The target was translation initiation factor IF-1 from Candidatus Absconditabacteria.

Target sequence: MSNQDAIVVEGVVEKILGGGDYQIKIDDMDMVVKAYASGKIKKNNIKIIEGDRVQVELNEYDPQKGRIIYRSNISK

Starting nanobody, numbered sequentially along the chain: QVQLQESGGGLVQAGGSLRLSCAASGRTSSIYLMGWFRQAPGKEREFVAAITWRVGTTNYADSVKGRFTISRDNAKNTVYLQMNSLKPEDTAVYYCAALVPNPGGLATLYWGQGTQVTVSS

In silico complex, binder last:
């Protein structure tokens, strides 16, 4: 398998940073990334708040940055 | 699918240096990133340093920046952590980790067994 696959991880929104960015703590790694909401998230009016569980696509060339592609429905 | 083997831990006096190594085996061609984490007694595991496999971009926790250096040897599938100017608060079990993508799913995080680093004052 090549490294052409997307790098998707799960984490929790720690902070809303403003300017459309979010600070995400990645599960099991205690590693923090800065991520923006994908166009699909925005188009579907999915509001992301602190404590939400999200899936983040990491940038291969800047691994401290990512794109939120999914919000989990784990809590009410 | 990926096994990690750490080495280089031990006892060292404050101000000293140690170099940790972590060799990966198994399905290593897909590794996205490798890194080091640590856990002191009674504390949560914390991030120390990471390096991306293809590009070599490094990240460090603020507490170790300027003292620790992460590097890689892609030919040997090995990551290193050079720890300088060690302090008693660096005492912990140090874990190597590797992040591996899965097609169509969430990436899998693999952990080593850990190596003890003890810094005496």

All structures and binding effects described here were computed, not measured.

The first round tested Arg54Ile in the binder's CDR2, where the arginine formed a salt bridge with target Glu60 and a hydrogen bond to target Tyr61. Predicted binding was weaker than for the starting design, which remained the reference. The variant could not be placed reliably on the target. Isoleucine can make neither polar interaction, and the starting interface may have depended on them.

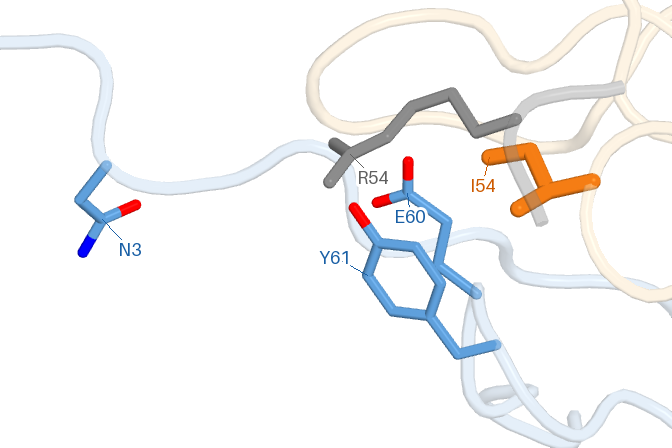
Arg54Ile near target Glu60 and Tyr61, with the old side chain gray, the new one orange and target residues blue. Only one of the repeated predictions is pictured each time, with dashes for its possible hydrogen bonds; the text goes by what most predictions agree on, which may be fewer bonds.

Round two made the replacement Leu99Ile in CDR3, at a leucine resting against target Met29. The variant ranked lower, and its binding position was uncertain. Isoleucine is equally hydrophobic but branches closer to the backbone, so shape probably mattered here.

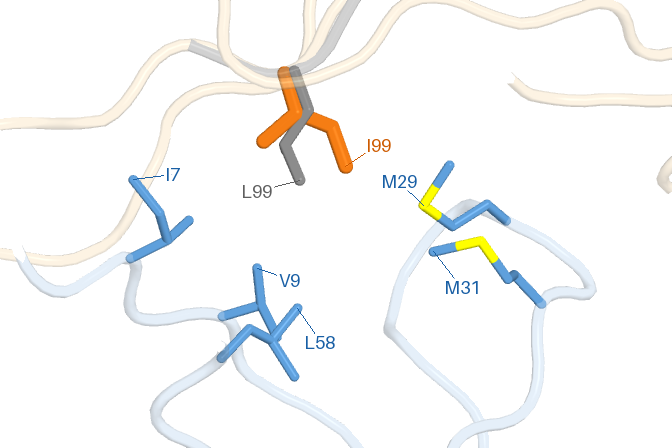
Leu99Ile with target Ile7, Val9, Met29, Met31 and Leu58.

Round three combined Tyr32Leu, Thr52Phe and Pro103Tyr, one in each CDR. Tyr32 lay against target Ile7, Leu58, Glu60 and Pro63 and hydrogen-bonded to the backbone of target Asn59. Thr52 touched target Pro63, and Pro103 touched target Asp5. The combination was predicted to destabilize the complex and gave no dependable arrangement. Losing the well-connected ring at 32 was a plausible cause, but the three effects could not be separated.

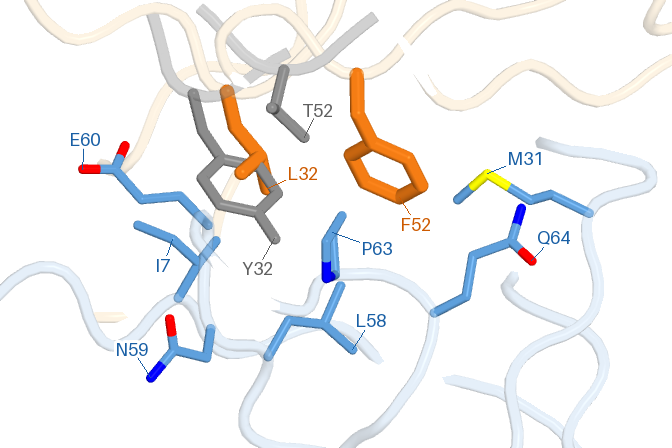
Tyr32Leu and Thr52Phe beside target Ile7, Leu58, Glu60 and Pro63.

Next came Ile31Leu in CDR1 and Thr52Ala in CDR2. Ile31 had no consistent contact with the target, while Thr52 met target Pro63. Predicted binding weakened, and the model did not settle on a placement. Alanine may have been too short to reach the proline, although an indirect effect of Leu31 was also possible.

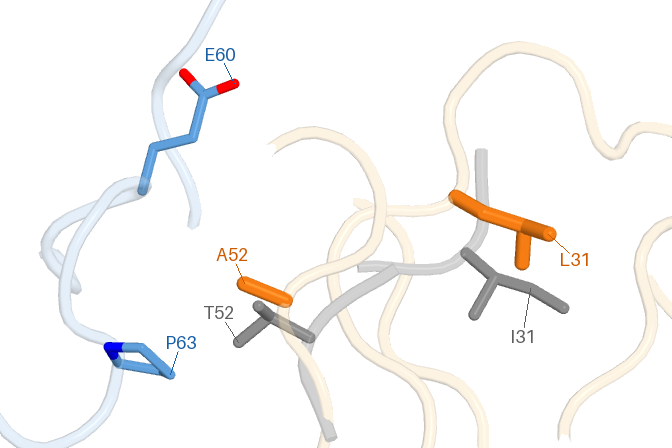
Thr52Ala and Ile31Leu with target Glu60 and Pro63.

Round five tried Ala107Gly in CDR3, where the alanine's backbone hydrogen-bonded to the backbone of Val8 in a target strand. This design ranked below the reference, with no trustworthy geometry. Glycine can form the same bond, but its flexibility may have made the loop harder to hold in position.

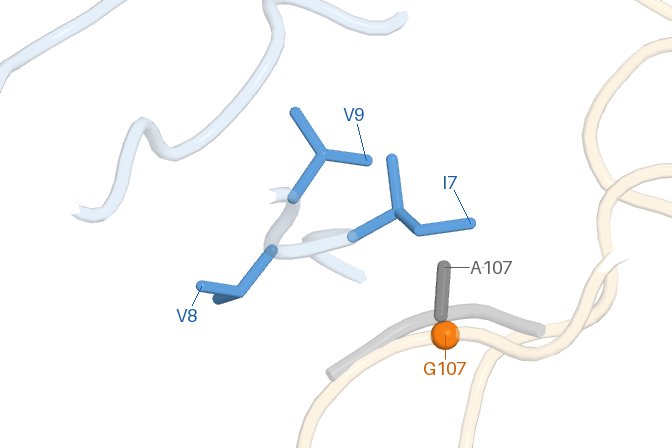
Ala107Gly beside target Ile7, Val8 and Val9.

Round six enlarged two residues through Tyr32Trp and Ala107Met. The tyrosine covered the target patch around Ile7, Leu58 and Pro63, and the alanine made the backbone bond to target Val8. Predicted binding was weaker, and the complex was again poorly defined. Either larger side chain could have crowded its site.

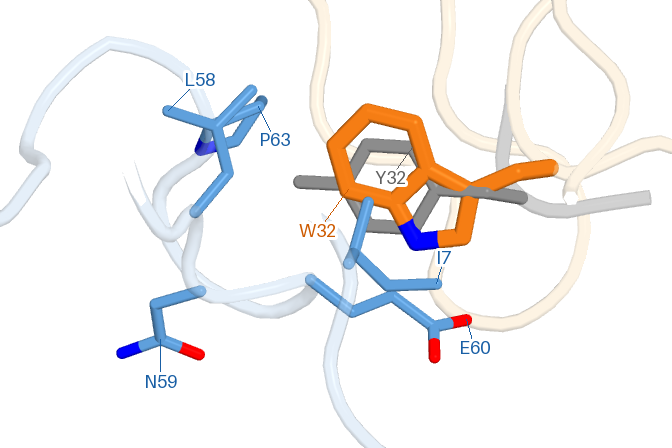
Tyr32Trp among target Ile7, Leu58, Asn59, Glu60 and Pro63.

Round seven paired Arg54Thr with Val55Phe in CDR2. Arg54 made its polar links to target Glu60 and Tyr61, and Val55 leaned on that same tyrosine. Predicted binding was essentially unchanged, so the starting design stayed the reference. Thr54 made no lasting contact, while Phe55 lay against Tyr61. Elsewhere, binder Leu33 reached target Pro63, and binder Thr57 hydrogen-bonded to the Tyr61 backbone. These gains may have offset the lost salt bridge.

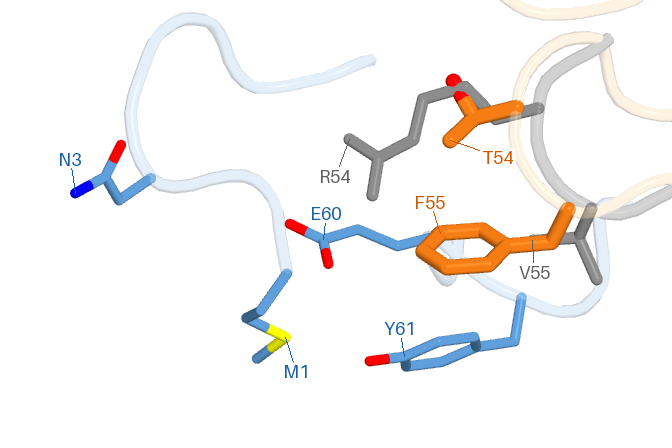
Val55Phe and Arg54Thr near target Glu60 and Tyr61.

Round eight brought together Tyr32Phe, Trp53Arg and Asn59Tyr. Tyr32 had its broad contact patch and its hydrogen bond to the target backbone, whereas binder Trp53 and Asn59, both in CDR2, did not regularly touch the target. The variant ranked higher and became the reference, carrying all three replacements forward. Phe32 lost the hydrogen bond but kept target Ile7, Leu58, Glu60 and Pro63, suggesting that the ring mattered more than the hydroxyl. Arg53 found no steady partner, and Tyr59 settled against target Met31. Aromatic rings pair well with methionine, though no single replacement could be credited.

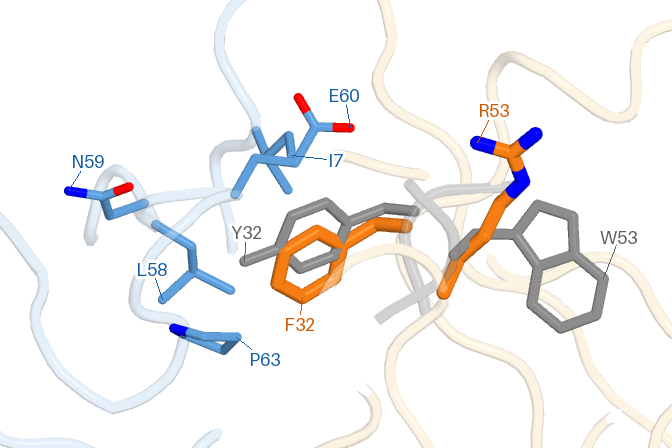
Tyr32Phe and Trp53Arg with target Ile7, Leu58, Glu60 and Pro63.

In round nine, Tyr59Ser and Ala107Leu altered the binder residues that touched target Met31 and bonded to target Val8, respectively. Predicted binding was much weaker, and no reliable placement emerged. Serine probably could not cover the methionine, and leucine may have been too bulky beside the strand. Either or both could have been responsible.

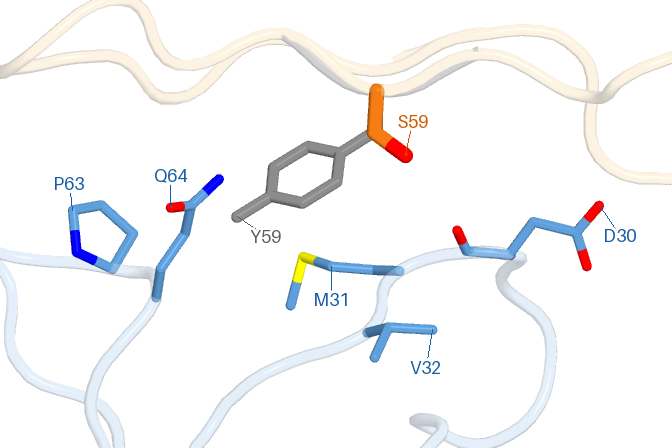
Tyr59Ser, laid onto the earlier design's pose, near target Asp30, Met31 and Pro63.

Round ten applied Arg54Ile to the current reference, in which the arginine lay along target Glu60 and Tyr61 and formed a salt bridge with the glutamate. The replacement was predicted to stabilize the complex and was kept in the new reference. Ile54 touched both residues without the charge pair. The same replacement had ranked lower in round one, so context mattered. Perhaps the neighboring Arg53 now supplied positive charge near Glu60, leaving position 54 free to provide hydrophobic contact.

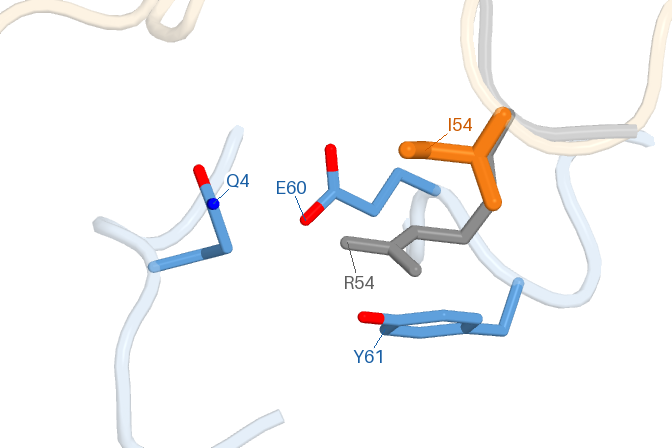
Arg54Ile with target Gln4, Glu60 and Tyr61.

Round eleven tested Ala107Tyr, at the alanine whose backbone bonded to target Val8. The design ranked lower. Tyr107 touched target Ile7, Val9 and Asp28 and hydrogen-bonded to Asp28, while binder Phe32, Phe37 and Phe47 gained contacts with target Asn59, Met29 and Met31, respectively. However, the backbone bond disappeared, and binder Leu106 lost target Val8, Val9 and Glu10. The large ring seemed to push CDR3 off the strand, at a cost the new contacts did not repay.

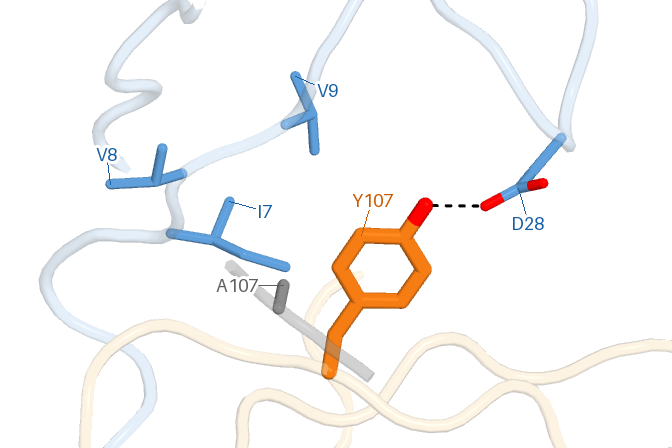
Ala107Tyr among target Ile7, Val8, Val9 and Asp28.

The replacement in round twelve was Leu33Phe in CDR1, where the leucine only grazed target Met29 and Met31. Predicted binding came out weaker. Phe33 made fuller contact with both methionines, so the contacts did not explain the result.

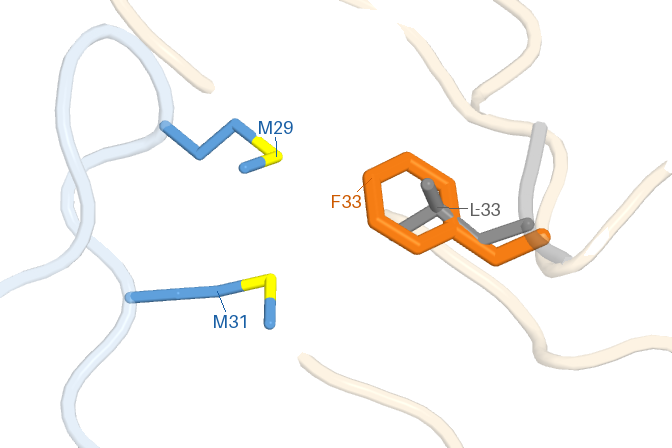
Leu33Phe beside target Met29 and Met31.

Round thirteen combined Thr52Val with Leu109Trp. Thr52 sat against target Pro63, while Leu109 in CDR3 had no persistent contact in this reference. Predicted binding was stronger, and the variant became the reference with both replacements. Val52 kept the proline contact, with a methyl group in place of the hydroxyl. Trp109 lay against target Met29 and hydrogen-bonded to target Asp28, and binder Phe32 gained target Met31. Tryptophan's broad ring and NH donor suit a methionine beside an aspartate, but its contribution was not isolated from valine's.

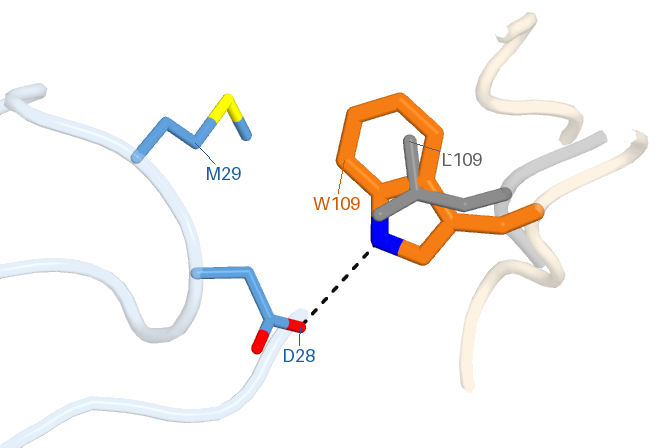
Leu109Trp with target Asp28 and Met29.

Round fourteen introduced Phe32Met, Arg53Gln and Tyr59Lys. Phe32 touched target Ile7, Met31, Leu58, Glu60 and Pro63, Arg53 by now formed a salt bridge with target Glu60, and Tyr59 covered target Met31. The variant ranked far lower and could not be positioned with confidence. Two rings and a charge pair were removed at once, and any of those losses could have contributed.

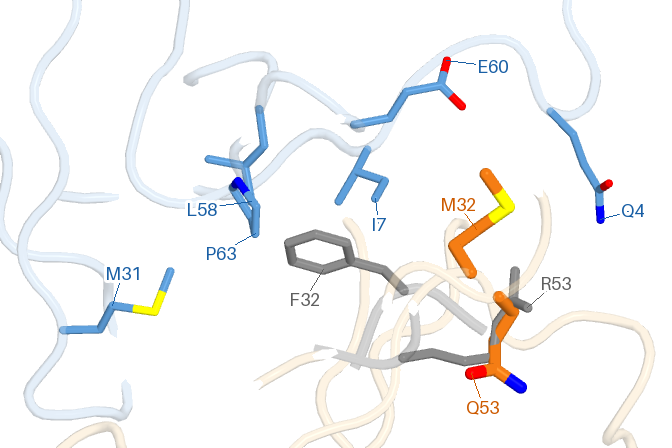
Phe32Met and Arg53Gln near target Ile7, Met31, Leu58, Glu60 and Pro63.

Round fifteen tried Thr57Val in CDR2, at a threonine that just brushed target Pro63 and Gln64. The ranking barely moved, and the reference was retained. Val57 sat more firmly against Pro63, but binder Arg53 lost its salt bridge with target Glu60, so the two effects may have cancelled.

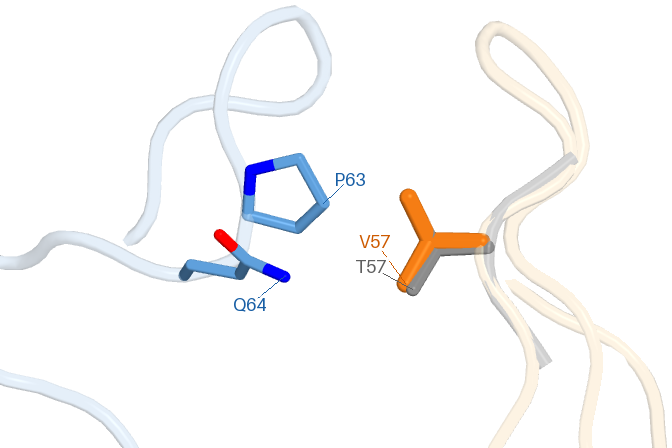
Thr57Val beside target Pro63 and Gln64.

Round sixteen made the single replacement Tyr59Arg, at the ring resting on target Met31. It was predicted to destabilize the complex severely. Arg59 touched target Asp30 and Met31 but formed no salt bridge with the aspartate. A flexible, charged side chain was probably a poor substitute for an aromatic face on methionine, consistent with the much lower ranks of the variants containing Ser59 or Lys59.

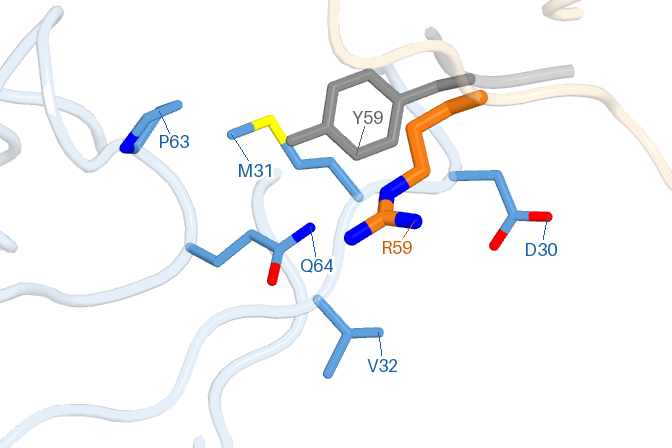
Tyr59Arg near target Asp30, Met31 and Pro63.

The best design overall came from round thirteen and carried Tyr32Phe, Thr52Val, Trp53Arg, Arg54Ile, Asn59Tyr and Leu109Trp. It ranked far higher than the start, and its interface was predicted with confidence.

Final sequence: QVQLQESGGGLVQAGGSLRLSCAASGRTSSIFLMGWFRQAPGKEREFVAAIVRIVGTTYYADSVKGRFTISRDNAKNTVYLQMNSLKPEDTAVYYCAALVPNPGGLATWYWGQGTQVTVSS

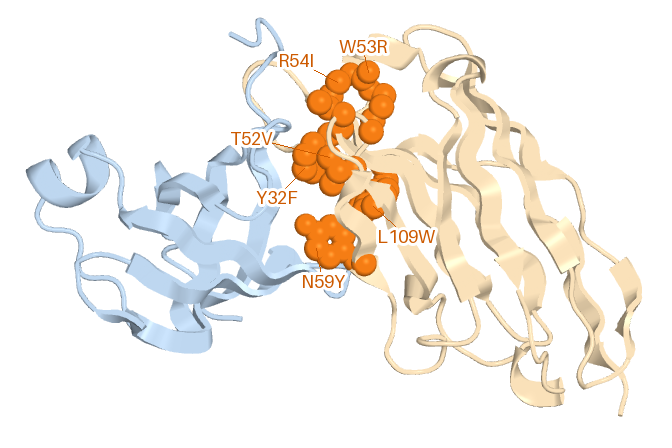
The whole final complex, with the target pale blue, the binder pale orange and side chains that differ from the start shown as orange spheres.

For this target, the predictions favored well-fitted hydrophobic contacts supported by a few polar links. Aromatic side chains suited three binder positions: phenylalanine at 32 over target Ile7, Met31, Leu58 and Pro63, tyrosine at 59 on Met31, and tryptophan at 109 beside Asp28 and Met29. Branched aliphatic residues at 52, 54 and 55 covered the target loop from Glu60 to Pro63, with Arg53 pairing with Glu60. In CDR3, alanine was preferred at 107, where its backbone bonded to target Val8 and binder Leu106 could lie along the strand. Framework Phe37 and Phe47 met the target loop from Asp28 to Asp30, but were never varied.

The predictions disfavored glycine or bulky residues at 107, small or positively charged residues at 59, phenylalanine at 33 and isoleucine at 99. Variants with leucine, methionine or tryptophan at 32 also ranked lower, though always alongside other replacements. Isoleucine at 54 was favored only after the round eight replacements were in place, and additional contacts did not reliably mean stronger predicted binding.